Scientist: The target is a bacterial DUF2442 domain-containing protein: MNHAPQIRKAEITGPFQTTIEWSTGETFVTDLRSTIGPKREGDPFVALHDPAIFAQAQSDDWGDGLSWPGGLDLGADLLYSLGRQQAGLPTREDFAAWMERNQLSLSLAAQAIGMTRRMIAYYKSGARPIPKTVWLACIGYESLQHEAA

The starting design is a 94-residue minibinder: MNLEKVEEFLRSLFSEHMKISSNIDEEERERIYRKVLGLYKKYFGSLSAEEFTKEKLSELRKKIEKEGEMMAYEIQVVFRALKPLKKFVRENLS

The predicted pose of the binder on its target:
Amino acid sequence: MNHAPQIRKAEITGPFQTTIEWSTGETFVTDLRSTIGPKREGDPFVALHDPAIFAQAQSDDWGDGLSWPGGLDLGADLLYSLGRQQAGLPTREDFAAWMERNQLSLSLAAQAIGMTRRMIAYYKSGARPIPKTVWLACIGYESLQHEAA
Amino acid sequence: MNLEKVEEFLRSLFSEHMKISSNIDEEERERIYRKVLGLYKKYFGSLSAEEFTKEKLSELRKKIEKEGEMMAYEIQVVFRALKPLKKFVRENLS
């Protein structure tokens, strides 16, 4: 019984910056500027350019996201992937994309990198963070496929 | 009708006020919308606003996680939508 990473603790630590402790035991300093975007008329997320409003972020009871006044919401799935990406670590989306571009089923991906089908399913679903060693194996698989083509 | 208003609220929620992971395409967003609506119809559509509670949402989430039929990230998004839907129902459809 595994579920995606949940927010354990979230702090606003600078302009567009959060520091989030995750249920995985990871802590990421994450810049949200790219997600929030530039100041554009009619974009409700423009409000988050105001530090006083940005500082009002609240995590929900289940740790599934951050919310701001005005109904603004960023999901934990997005925040976690962004935190991983900015730390130079693979994301669920990276892993799913790797499987898709190589036309790999769960079983074929398991064979490709020497893991169980269950572990592949966990990585694809977001139930388990992808270890750096696993990601290097995915990259290695592609390198070998490229040479064989 | 109440279901039509729920559908309209959820369409607005998924299009304007919720940022889902940047790699979720339009097809995935549509699939998750349909799961939220389906869960509402099945478990909450006949309940009064007072019976549509945080505790029932928590019980449902545990059940879905145990069944293992939804991807873990999808469960997070689904339940992020059911929470504001509960508020909407209480305020508008009681």
């Amino acid at each position: 019984m595994n579920h995606a990473p949940q927010i354990r603790k979230a702090e606003i630590t600078g302009p567009f910056q959060t520091t989030i402790e995750w249920s995985t035991g990871e802590t990421f300093v994450t810049d949200l500027r790219s997600t929030i975007g530039p100041k554009r008329e009619g974009d409700p997320f423009v409000a988050l350019h105001d530090p006083a409003i940005f500082a009002q972020a609240q995590s929900d009871d289940w740790g599934d996201g951050l919310s701001w006044p005005g109904g603004l919401d960023l999901g934990a799935d997005l925040l976690y992937s962004l935190g991983r990406q900015q730390a130079g670590l693979p994301t669920r989306e990276d892993f799913a994309a790797w499987m898709e571009r190589n036309q790999l089923s769960l079983s074929l991906a398991a064979q490709a990198i020497g893991m169980t089908r269950r572990m592949i399913a966990y990585y694809k679903s977001g139930a388990r963070p992808i270890p750096k060693t696993v990601w290097l194996a995915c990259i290695g698989y592609e390198s070998l496929q490229h040479e064989a083509a | 009708m109440n279901l039509e208003k729920v559908e309209e609220f959820l369409r607005s929620l998924f299009s304007e006020h919720m940022k889902i992971s940047s790699n979720i395409d339009e097809e995935e967003r549509e699939r998750i919308y349909r799961k939220v609506l389906g869960l509402y119809k099945k478990y909450f559509g006949s309940l009064s606003a007072e019976e549509f509670t945080k505790e029932k949402l928590s019980e449902l989430r545990k059940k879905i996680e145990k069944e293992g039929e939804m991807m873990a990230y999808e469960i997070q998004v689904v339940f992020r939508a059911l929470k504001p839907l509960k508020k909407f129902v209480r305020e508008n459809l009681s």

Where do they meet?

Colleague: The binder's first, third and fourth helices face the target's N-terminus, its loop around Trp62, its strand near Asp73 and helical residues including Asp77, Arg92 and Ser125. Every structure and outcome here is a prediction from modeled complexes, with nothing measured.

Scientist: Is there any binding penalty from His17→Tyr?

Colleague: None; the prediction is a gain. In the binder's first helix, histidine only grazes target residues 71 to 73. Tyrosine packs against target Asp73 and hydrogen-bonds to both its backbone and side chain, probably thanks to its longer reach and hydroxyl. This becomes the parent sequence.

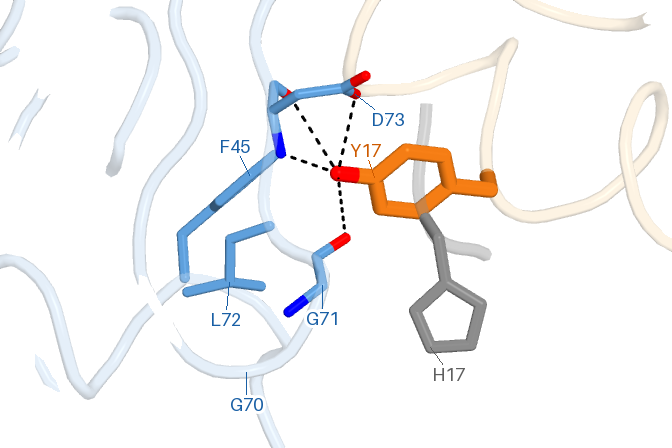
His17→Tyr near target Gly71, Leu72 and Asp73, with the old side chain gray, the new one orange and target residues blue. The close-ups each come from a single predicted structure, whose polar contacts are dashed; some don't hold up in repeat predictions, and the text doesn't count them.

Scientist: Is the Glu65→Ser variant a stronger binder than that parent?

Colleague: No, it is predicted to be far weaker. From the third helix, glutamate rests against target His3 and shares a backbone hydrogen bond with target Asn2. Serine yields no reliable pose, perhaps because it is too short to support that N-terminal segment.

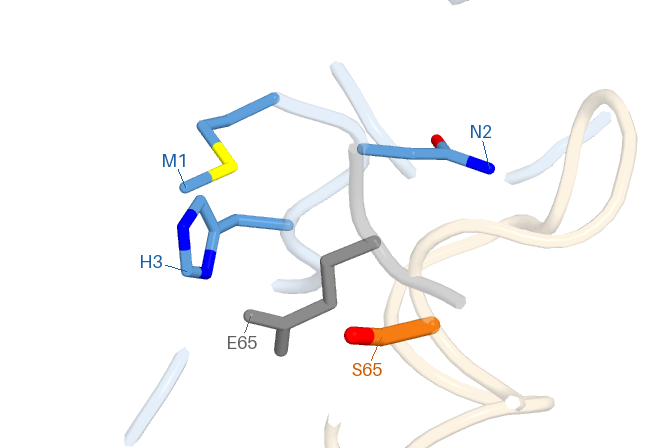
Glu65→Ser, overlaid on the parent's pose, near target Asn2 and His3.

Scientist: Does Glu65→Tyr + Phe79→Thr hold onto the target as well as the parent?

Colleague: No, much less well in the models, which find no convincing placement. The changes remove both the glutamate beside target His3 and a fourth-helix ring lying against target Trp62. Either could be responsible.

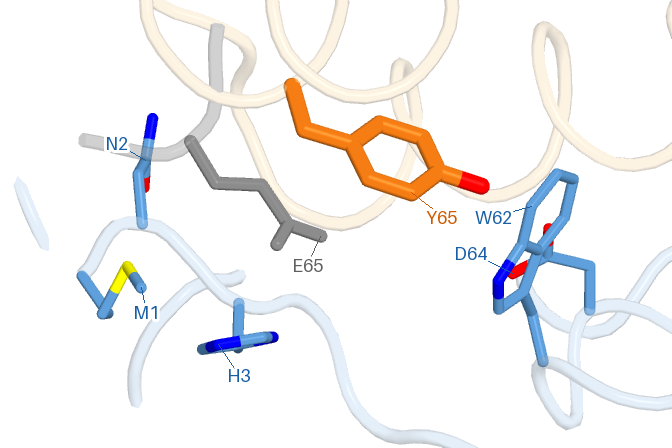
Glu65→Tyr, overlaid on the parent's pose, with target His3, Trp62 and Asp64.

Scientist: Would Leu57→Phe + Lys66→Arg make the binder better?

Colleague: Probably not; it looks far worse, with no dependable pose. Both sit in the third helix, where Leu57 only brushes target Trp62 and Lys66 brushes target Met1. Such light contacts don't explain the drop, and the two changes can't be separated.

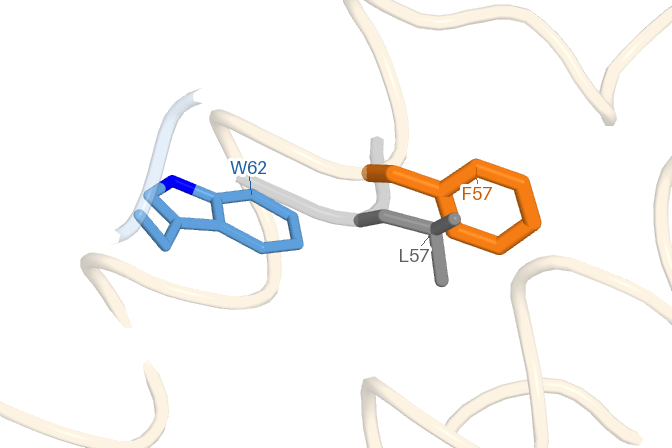
Leu57→Phe, overlaid on the parent's pose, beside target Trp62.

Scientist: Does Tyr73→Asp cost any binding?

Colleague: Yes, the predicted penalty is large. This fourth-helix tyrosine packs against target Arg92 and Ser125, and its backbone hydrogen-bonds to the latter's. Aspartate could in principle pair with arginine, but it lacks the ring's broad surface, and no trustworthy pose emerges.

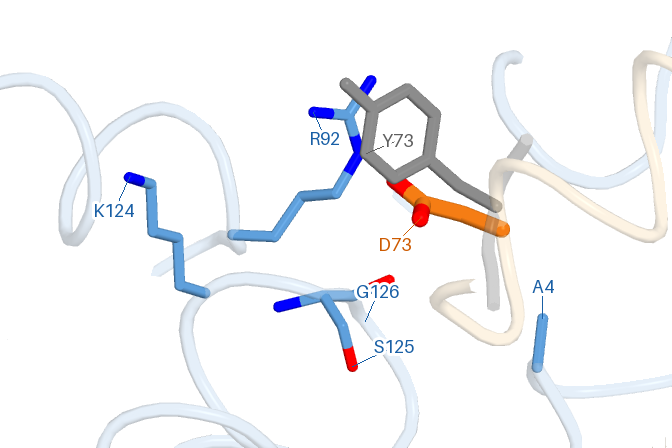
Tyr73→Asp, overlaid on the parent's pose, near target Arg92 and Ser125.

Scientist: Is Ala72→Val stronger than the parent?

Colleague: No, far weaker by prediction. Alanine, at the start of the fourth helix, nestles among target Asn2, Ala4 and Ala127, with a backbone hydrogen bond to target Ser125. Valine keeps no lasting contact, and binder Tyr17 loses its packing on target Asp73. The branched side chain probably doesn't fit.

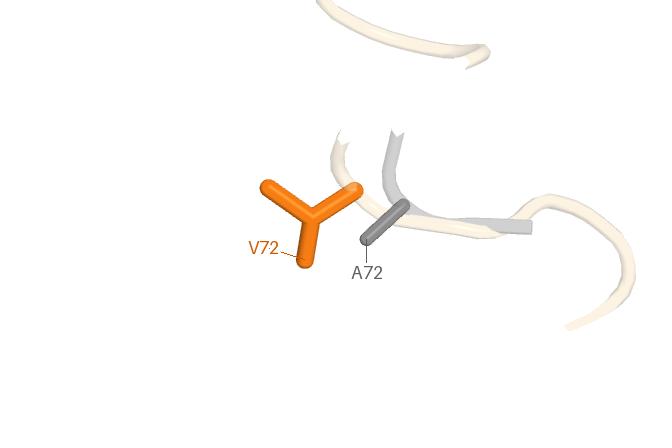
Ala72→Val, with the parent overlaid on the variant's pose and no target residue near enough to draw.

Scientist: Does Tyr73→Gln keep the parent's grip?

Colleague: No, the modeled grip is far poorer, again without a reliable pose. Glutamine is neutral and longer than aspartate, so charge alone can't explain both results. The likely common loss is the ring against target Arg92 and Ser125.

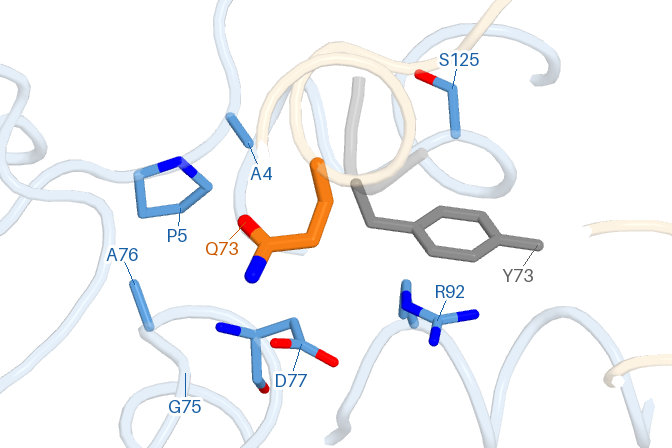
Tyr73→Gln, overlaid on the parent's pose, with target Ala4, Arg92 and Ser125.

Scientist: Would Gln76→Arg + Pro84→Lys improve the binder?

Colleague: Probably, yes; predicted binding rises. Both lie in the fourth helix. Gln76 packs on target Ala4 and Asp64 and hydrogen-bonds to the backbone of target Pro5. Arginine keeps these contacts, and its additions include a salt bridge to target Asp64. Where proline makes no stable contact, Lys84 pairs with target Asp73 and bonds to the backbone of target Gly71. Binder Lys83 also gains a salt bridge to target Asp60. Both changes enter the parent sequence, though this variant alone can't divide the credit.

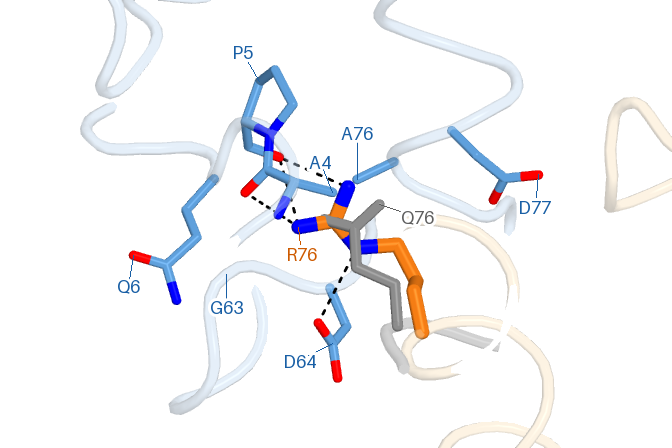
Gln76→Arg among target Ala4, Pro5, Asp64 and Asp77.

Scientist: Any penalty from Glu28→Asp + Arg76→Phe?

Colleague: Yes, a predicted penalty. In the second helix, the shorter aspartate loses glutamate's salt bridge to target Arg92. Phenylalanine still packs around target Ala4 and Asp64 but gives up arginine's hydrogen bonds and salt bridge. Either loss might matter.

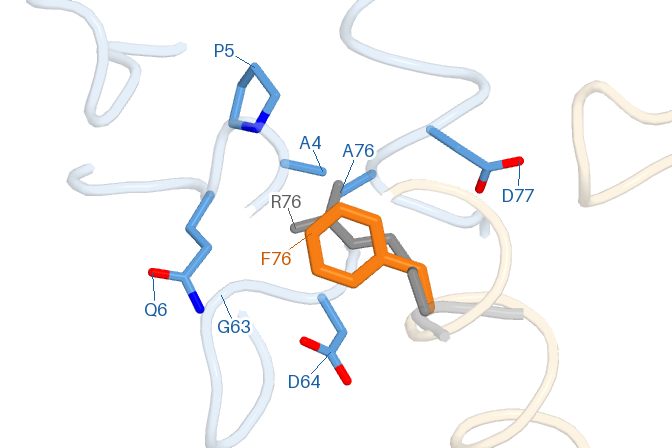
Arg76→Phe near target Ala4, Pro5, Gln6 and Asp64.

Scientist: Does Ser21→Thr bind more strongly than the parent?

Colleague: No, the two are computed to be equivalent, so serine stays. Both first-helix residues touch target Phe45 and Leu74 and make a backbone hydrogen bond with target Gly75. Threonine also meets target Asp73, with no evident benefit.

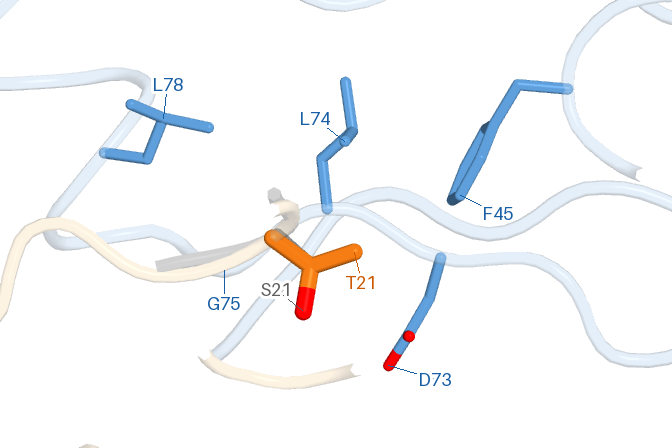
Ser21→Thr beside target Phe45, Asp73, Leu74 and Gly75.

Scientist: Does Ile24→Tyr hold on as well as before?

Colleague: No, it is expected to hold less well. The isoleucine, in the loop after the first helix, has no persistent target contact. Tyrosine hydrogen-bonds to target Asp77 and packs on target Arg92, but binder Ala72 loses its contact with target Ala4 and its bond to target Ser125. The new foothold may displace a more valuable one.

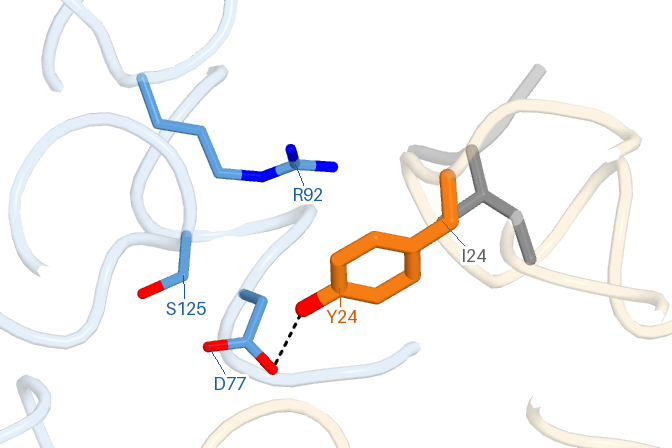
Ile24→Tyr with target Asp77, Arg92 and Ser125.

Scientist: Would Ile20→Lys make the binder better?

Colleague: Probably not; it looks unchanged, and isoleucine remains. Lysine keeps this first-helix position's packing on target Phe45, adding a salt bridge to target Asp43 and a hydrogen bond to the backbone of target Ile36. The cost of shedding water may offset those polar contacts.

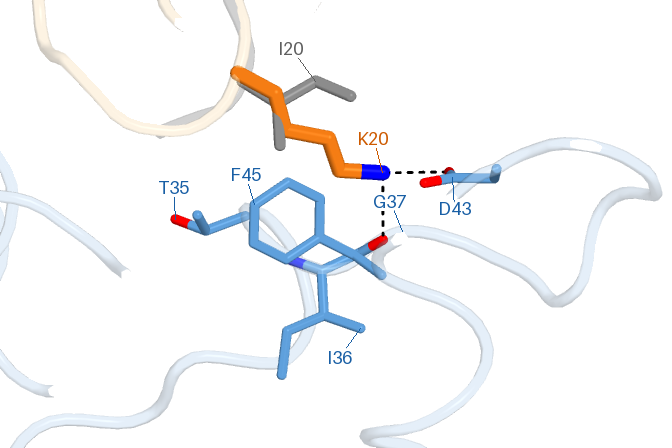
Ile20→Lys near target Ile36, Asp43 and Phe45.

Scientist: Is there a price for Arg76→Ala?

Colleague: None is predicted, and no bonus either, so the parent stands. Alanine scarcely reaches target Ala4 and Asp64, while binder Val77 and Arg80 gain packing on target Asp77 and Asp73, respectively. Arginine's many contacts apparently bring little net benefit.

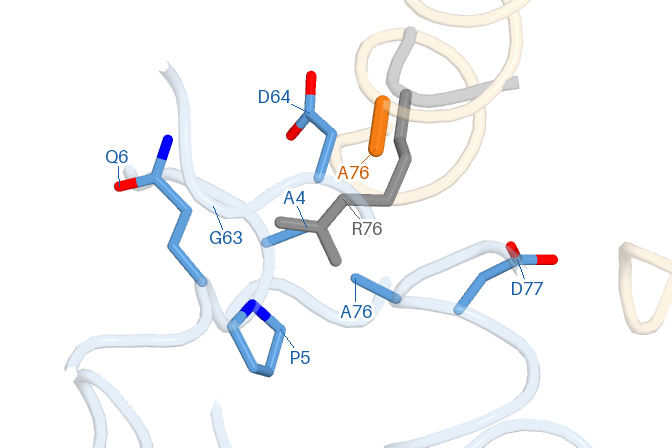
Arg76→Ala with target Ala4, Pro5 and Asp64.

Scientist: Is the Glu65→Met variant stronger than the parent?

Colleague: No, weaker in the models. Methionine packs on target His3 as glutamate does, so the contacts offer little explanation. Together with serine's result, this suggests that both length and the carboxylate matter.

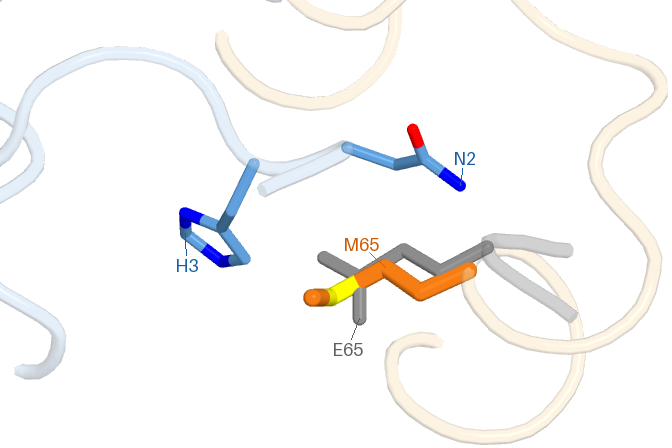
Glu65→Met beside target Asn2 and His3.

Scientist: Does Asn23→Glu + Ala72→Pro keep its hold on the target?

Colleague: The predicted hold is weaker. Asn23, in the loop after the first helix, hydrogen-bonds to target Glu93, whereas glutamate puts a like charge beside it. Pro72 touches only target Asn2, and binder positions 72 and 73 both lose their backbone bonds to target Ser125. Either repulsion or the altered backbone contacts could be to blame.

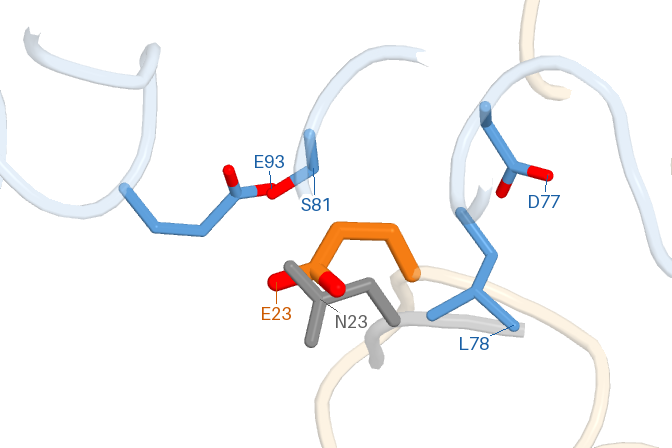
Asn23→Glu among target Asp77, Leu78, Ser81 and Glu93.

Scientist: Would Arg76→Gln improve the binder?

Colleague: Probably, yes; it is predicted to bind better and becomes the parent sequence. Glutamine gives up the salt bridge but still packs on target Ala4 and Asp64 and bonds to the backbone of target Pro5. It may fit more comfortably than arginine while keeping a bond alanine can't make. This reversal also isolates Pro84→Lys, pointing to it as the source of the earlier pair's gain.

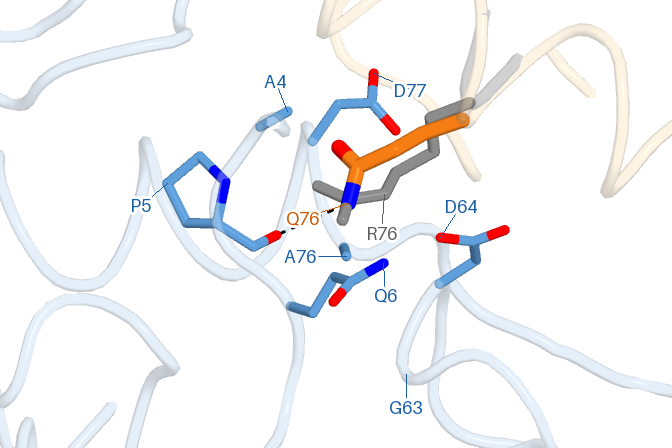
Arg76→Gln near target Ala4, Pro5 and Asp64.

Scientist: Any binding penalty from Lys66→Ile?

Colleague: The models show neither penalty nor bonus, and lysine stays. Neither side chain keeps in contact with the target from this third-helix position.

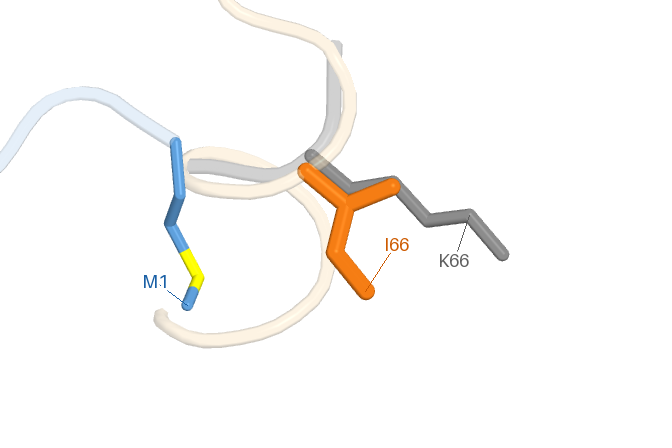
Lys66→Ile with target Met1.

Scientist: Is Lys66→Phe a stronger binder than the parent?

Colleague: No, it is predicted to be equivalent and isn't kept. The ring finds no lasting partner either. That tolerance hints that Leu57→Phe drove the earlier drop with Lys66→Arg, though arginine is never tried alone.

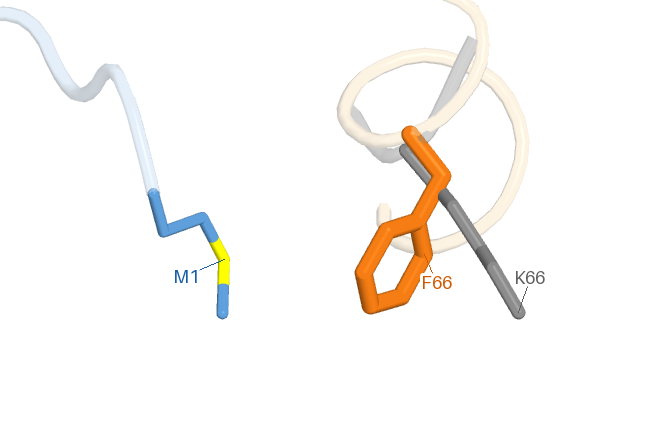
Lys66→Phe with target Met1.

Scientist: Which design comes out best overall?

Colleague: The one carrying His17→Tyr + Pro84→Lys, with its original Gln76. It has a confidently modeled interface and is predicted to bind far better than the start.

Its sequence is: MNLEKVEEFLRSLFSEYMKISSNIDEEERERIYRKVLGLYKKYFGSLSAEEFTKEKLSELRKKIEKEGEMMAYEIQVVFRALKKLKKFVRENLS

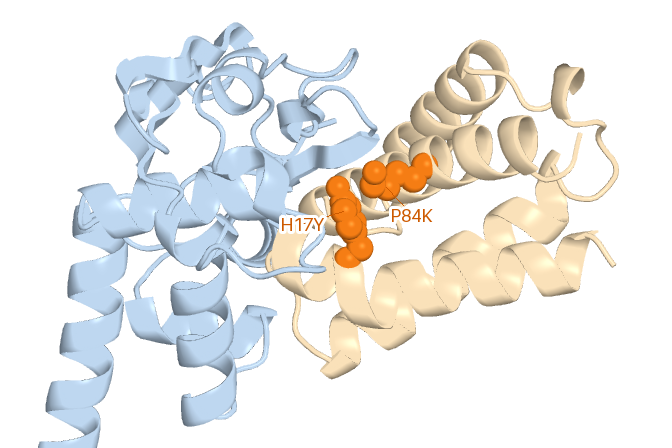
The final complex, with the target pale blue, the binder pale orange and side chains differing from the start as orange spheres.

Scientist: So what does this target want from a binder?

Colleague: The predictions favor engaging target Asp73 with both a hydrogen-bonding tyrosine at binder position 17 and a positive lysine at 84. Near target Ser125, they favor a small alanine at binder 72 and an aromatic tyrosine at 73, each with its backbone bond intact. Binder 65 prefers glutamate beside target His3, and 76 prefers a neutral, polar glutamine.

Binder Asn23, Glu28, Leu57 and Phe79 seem worth keeping, although they change only in pairs. Binder positions 20, 21 and 66 tolerate the single changes tried. The models argue against branching at binder 72, replacing the ring at 73, serine or methionine at 65, and tyrosine at 24, whose new contacts come at the expense of existing ones.